Our target was a rhodanese-related sulfurtransferase from Candidatus Babela massiliensis. Its site spanned helices and loops, mixing acidic and basic side chains with exposed leucine, phenylalanine and methionine.

The target sequence was: MSLSKCMWRANHSEINKSDKEQFYKKLYLINVNDQNLFNDARIKGSINLAFNEIENKVKNLNKDFKTIVYCTDYACTESDRVAKVLKNLGFKNVLIYRGGIQEWYQLSLKDPKDYPFEGPATTKFLKRPIEKMDSDLNSNEIQIINAQDLSKLLKISANK

We began with this 83-residue minibinder: QSSEEELKKAEEKIAELQKELKKIFENVTDKEILLYAYVARQHLEVLINKYKAGKISMKKMKKYLEIITSELKDVKEFIEEKQ

The binder met the site with its second and third helices. All structures, and the effect of every sequence change, were computed rather than measured.

The first variant made three replacements in helix 3, Lys60Asn, Lys63Ile and Phe78Ile, and ranked better. Lys60 had only grazed target Asp134, whereas asparagine hydrogen-bonded to that residue's backbone and to Asp136, and lay against Met133. Binder position 63 traded a salt bridge with target Glu131 for nonpolar contact with Met133, while position 78 had no lasting partner. Better coverage of this loop may explain the gain. All three were carried forward in the incumbent, the best design so far.

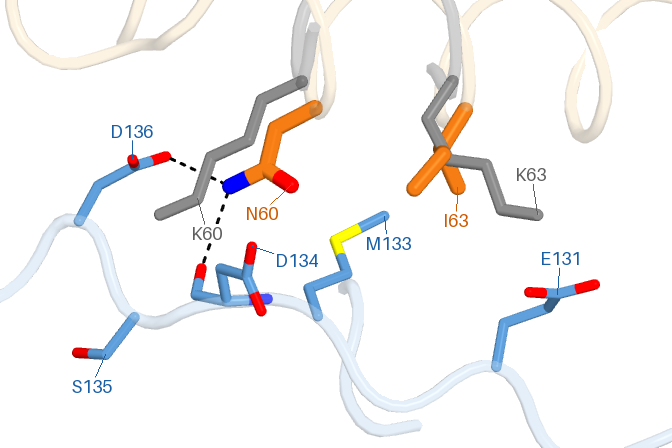
Lys60Asn and Lys63Ile are shown with old side chains in gray, new ones in orange, and target residues including Glu131, Met133, Asp134 and Asp136 in blue. These views use one predicted model apiece and draw its polar contacts as dashes; the discussion ignores those that don't recur across predictions.

Lys31Ile and Gln42Asn in helix 2, together with Asn60Arg, were predicted to weaken binding greatly. Gln42 had hydrogen-bonded to target Thr72, and Asn60 to target Asp134 and Asp136. The variant could not be placed reliably on the target, so its new contacts and the cause remained unknown.

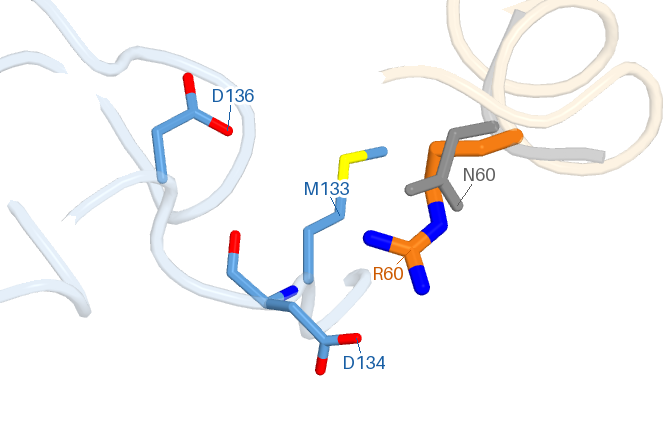
Asn60Arg is shown with target Met133, Asp134 and Asp136.

Next came Leu35Val, Lys55Glu, Tyr64Asn and Glu71Arg, which ranked far worse. In helix 2, the shorter Val35 no longer reached target Asn36, and in helix 3, Asn64 lost tyrosine's hold on target Ala75. Glu55 stayed peripheral. Arg71 formed a salt bridge with target Asp73, but binder His43 lost its hydrogen bond there, suggesting competition for the same carboxylate.

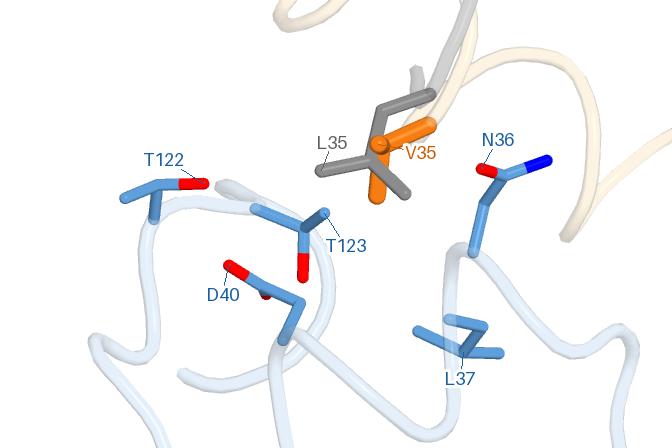
Leu35Val is shown with target Asn36, Leu37, Asp40 and Thr123.

Combining Tyr36Ile, Gln42Tyr and Ile56Ala was predicted to destabilize the complex severely. In helix 2, Tyr36 had hydrogen-bonded to the backbone of target Thr122 and rested on Thr123 and Lys124; isoleucine, with no polar side-chain group, merely brushed Thr123. Tyr42 bonded to the backbone of target Asp34 in place of Thr72, and Ala56 lost a marginal contact. The loss at binder position 36 was a plausible cause, though not isolated.

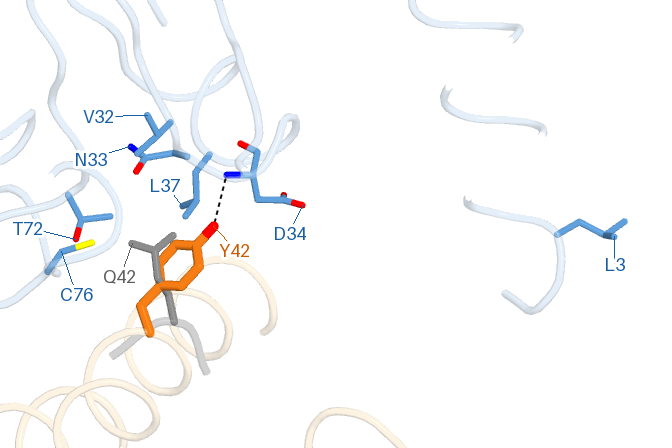
Gln42Tyr appears among target residues including Asp34, Thr72 and Cys76.

Tyr64Val alone ranked about the same, and the incumbent stayed. Valine kept contact with target Met133 but gave up both packing and a backbone hydrogen bond at Ala75. Those interactions appeared dispensable, or were offset by new contacts from binder Gln42 and Val46.

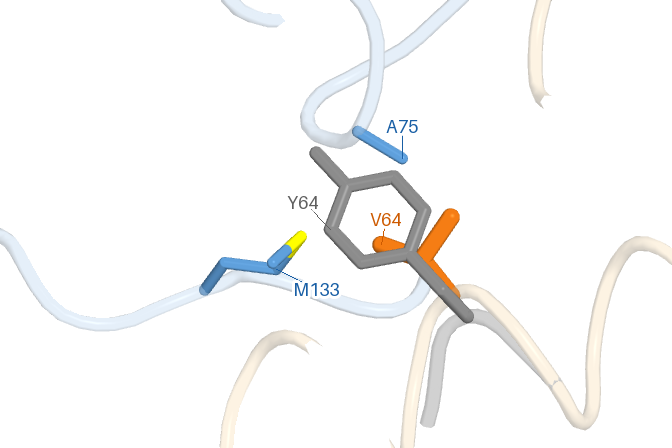
Tyr64Val is shown beside target Ala75 and Met133.

The set Leu35Trp, Tyr38Asn, Lys55His and Ile67Leu was predicted to impair binding sharply. Binder Leu35 and Tyr38 had together covered target Asn36 and Leu37, while Ile67 met target Glu131. Enlarging one helix 2 residue and shrinking its neighbour may have spoiled that fit, but no dependable bound arrangement emerged to show it.

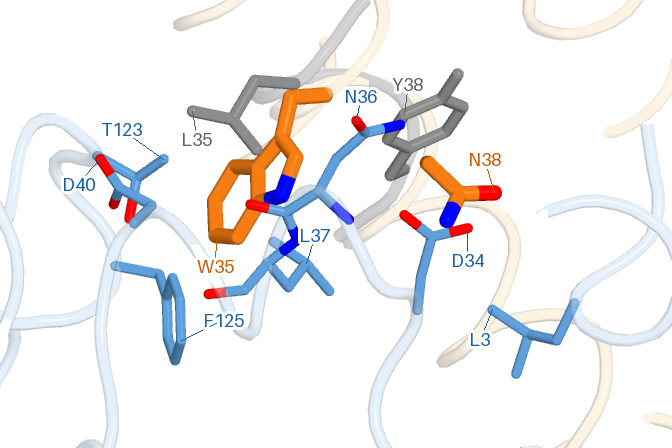
Leu35Trp and Tyr38Asn are laid onto the earlier design's pose, near target Asp34, Asn36, Leu37 and Asp40.

With Val46Ala, Lys55Leu, Lys59Met and Ile67Gln, the design ranked worse. Ala46 in helix 2 settled against target Cys76 and Thr77, and Leu55 remained at the edge. In helix 3, however, Met59 could not keep lysine's salt bridge to target Asp134, and Gln67 left target Glu131. Those losses may have outweighed the gains.

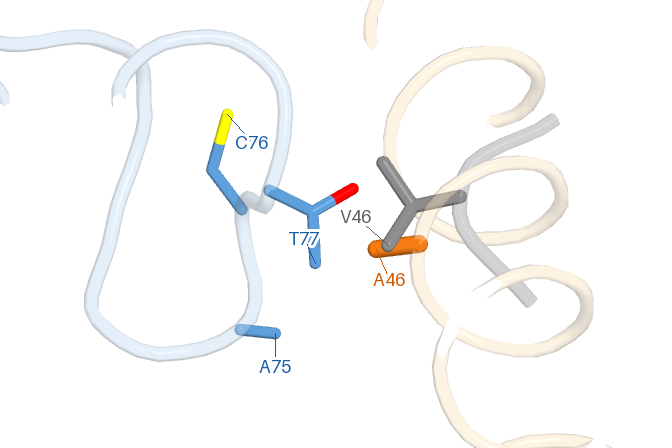
Val46Ala is shown with target Ala75, Cys76 and Thr77.

Lys31Glu, Leu35Arg and Ile63Val left predicted binding essentially unchanged and were not kept. Arg35 still lay against target Asn36, Leu37 and Asp40, adding hydrogen bonds and a salt bridge to Asp40; its long aliphatic stem probably stood in for leucine. Glu31 gained a backbone hydrogen bond with target Asn36, and Val63 stayed on target Met133. Extra polar contacts thus brought no net benefit.

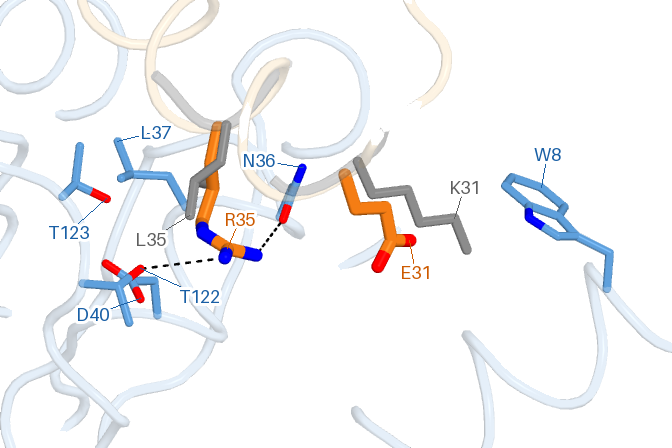
Leu35Arg and Lys31Glu appear with target Asn36, Leu37, Asp40 and Thr122.

Ile56Leu, in a binder loop, ranked level with the incumbent, which remained. Isoleucine had scarcely reached target Asp136 and leucine found no regular partner, so little seemed to be at stake.

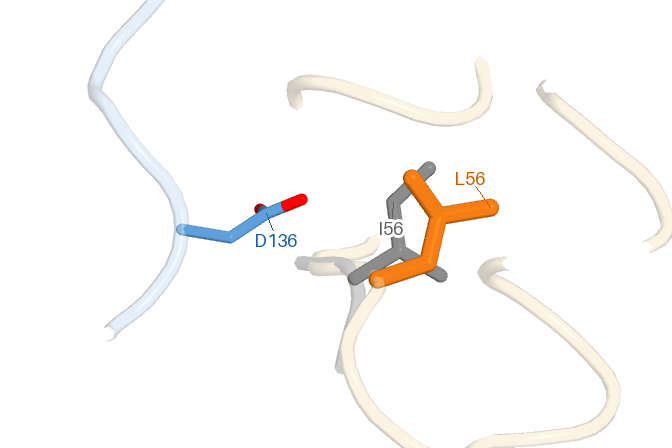
Ile56Leu is shown near target Asp136.

Tyr36Asn was predicted to strengthen binding greatly, giving a new incumbent. The binder's asparagine stayed against target Thr123, but hydrogen-bonded to the backbone of Lys124 instead of Thr122. Binder Ile78 now met target Lys124, while binder Glu77 lost its salt bridge to it. A compact amide probably suited this backbone better than a bulky ring, and offered a bond that the earlier isoleucine could not.

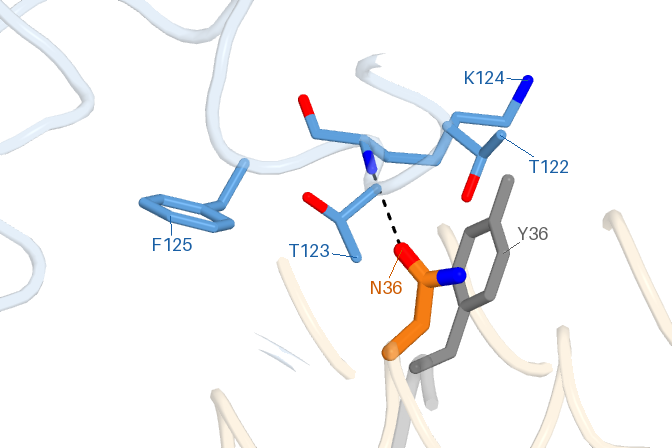
Tyr36Asn is shown with target Thr122, Thr123, Lys124 and Phe125.

On that background, Leu35Tyr was predicted to weaken binding. Tyrosine retained target Asn36 and Asp40 but lost leucine's contacts with Leu37 and Thr123. A rigid ring apparently fitted this spot less well than an aliphatic chain, consistent with the tryptophan variant.

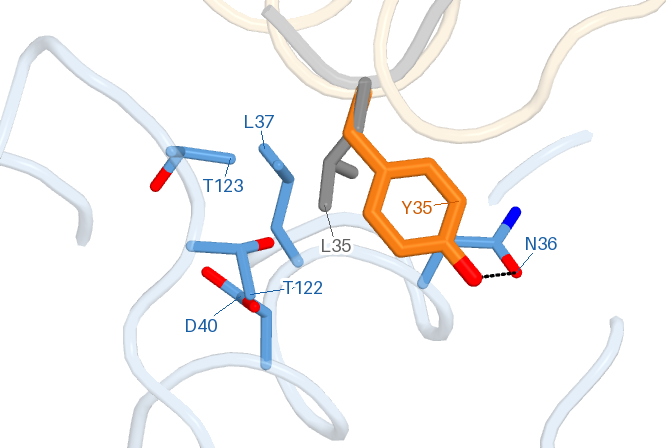
Leu35Tyr appears beside target Asn36, Leu37, Asp40 and Thr123.

Ile78Leu made no appreciable difference to the ranking and was set aside. Both isomers leaned on target Lys124 from helix 3, suggesting that the branching mattered little.

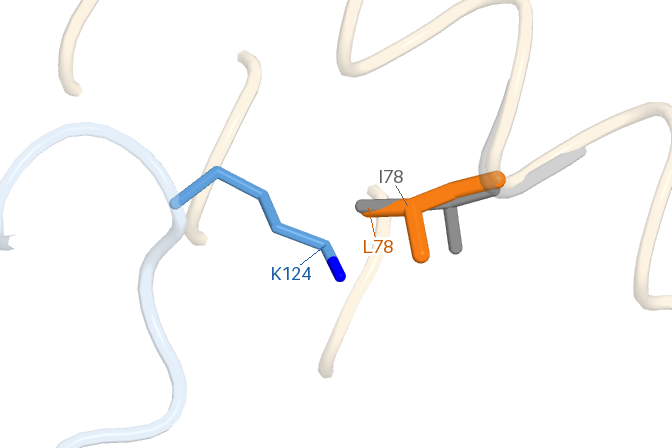
Ile78Leu is shown with target Lys124.

For Met58Leu, predicted stability of the complex was about the same, and methionine stayed. Neither side chain at this helix 3 position consistently engaged the target.

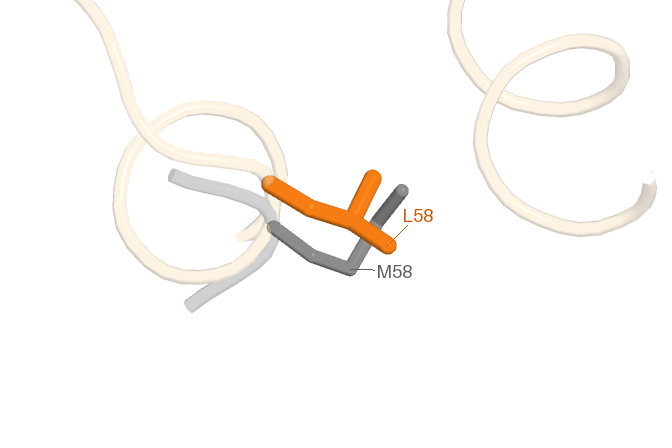
Met58Leu is shown with no target residue close enough to draw.

His43Tyr, Val46Ala, Lys50Met and Tyr64Phe together ranked far worse. In helix 2, Tyr43 kept a hydrogen bond to target Asp73 but lost Ala75, Ala46 drew back from target Thr77, and Met50 exchanged a salt bridge with target Asp136 for contact with Thr77 and Leu137. Phe64 lacked the hydroxyl that had bonded to target Ala75. Since Tyr64Val had lost that bond without penalty, suspicion fell more on the helix 2 replacements.

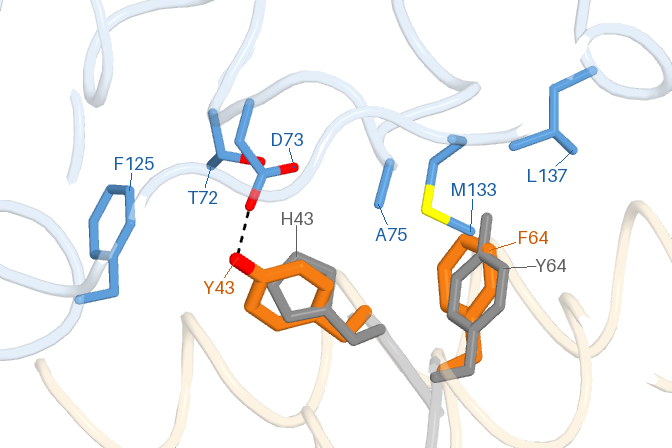
His43Tyr and Tyr64Phe appear with target Asp73, Ala75 and Met133.

Gln42Glu left predicted binding much as it was and was not adopted. Glutamine's hydrogen bond to target Thr72 vanished, and glutamate made no persistent contact in its place, so that bond seemed to contribute little.

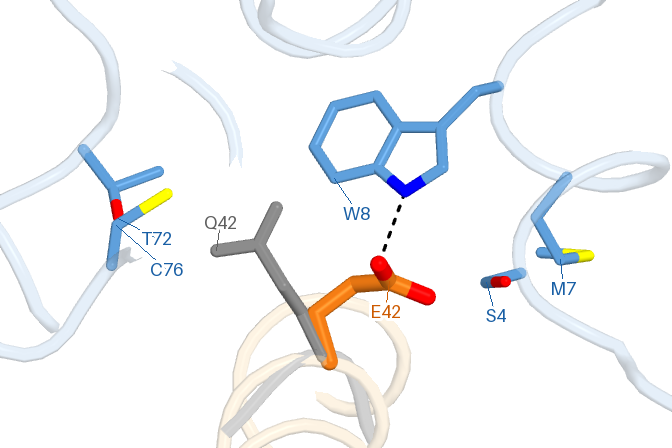
Gln42Glu is shown near target residues including Thr72 and Cys76.

Tyr38Met, Val46Ile, Ile56Thr and Ile63Gln were predicted to improve binding, and all were kept. Met38 covered target Asp34 and Leu37 as tyrosine had, Ile46 met target Cys76 rather than Thr77, Gln63 stayed on target Met133, and Thr56 remained off the interface. Flexible methionine or the larger isoleucine may have fitted more snugly, but such similar contacts did not clearly explain the gain.

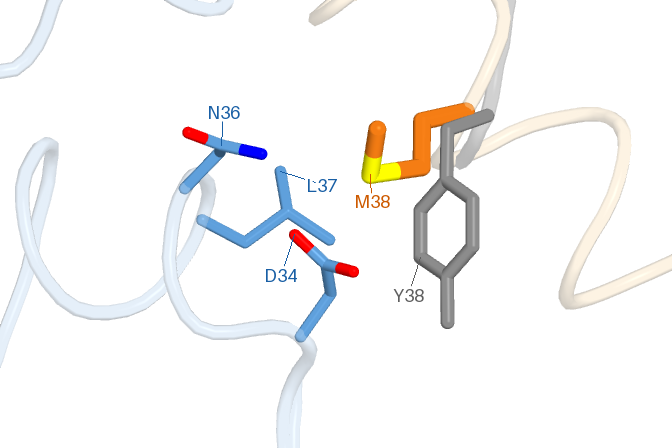
Tyr38Met is shown with target Asp34, Asn36 and Leu37.

That variant was the best overall, ranking far better than the start, with a confidently predicted interface. It carried Tyr36Asn, Tyr38Met, Val46Ile, Ile56Thr, Lys60Asn, Lys63Gln and Phe78Ile.

Its sequence was: QSSEEELKKAEEKIAELQKELKKIFENVTDKEILLNAMVARQHLEILINKYKAGKTSMKNMKQYLEIITSELKDVKEIIEEKQ

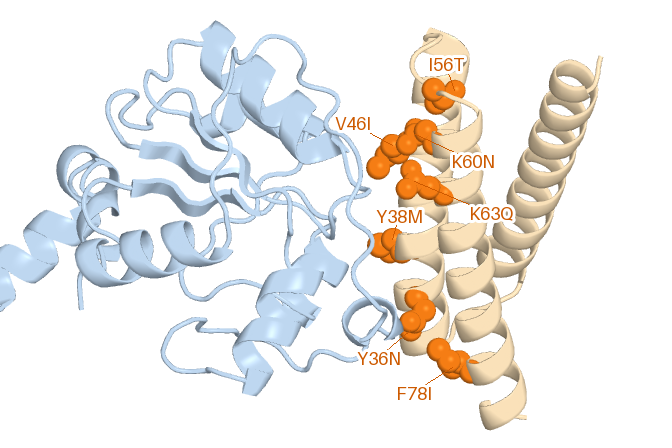
The whole final complex is shown with the target in pale blue, the binder in pale orange, and side chains that differ from the start as orange spheres.

So what did this target want? The predictions most clearly favored a small hydrogen-bonding asparagine at binder position 36, facing the backbone of target Lys124, and leucine at 35, against target Leu37 and Thr123. With support only from combined replacements, they favored nonpolar methionine at 38 and isoleucine at 46, histidine at 43 for target Asp73, and lysine at 50 for target Asp136.

Along helix 3, the favored design covered target Met133 from positions 63 and 64, where varied side chains were tolerated, set aliphatic residues at 67 and 78 against target Glu131 and Lys124, and paired Asp74 with target Arg128. Binder Asn60 was retained, although its early contacts were absent from the final interface. The predictions argued against aromatic rings at binder positions 35 and 36, and against combinations that stripped away several established contacts, even when new ones appeared.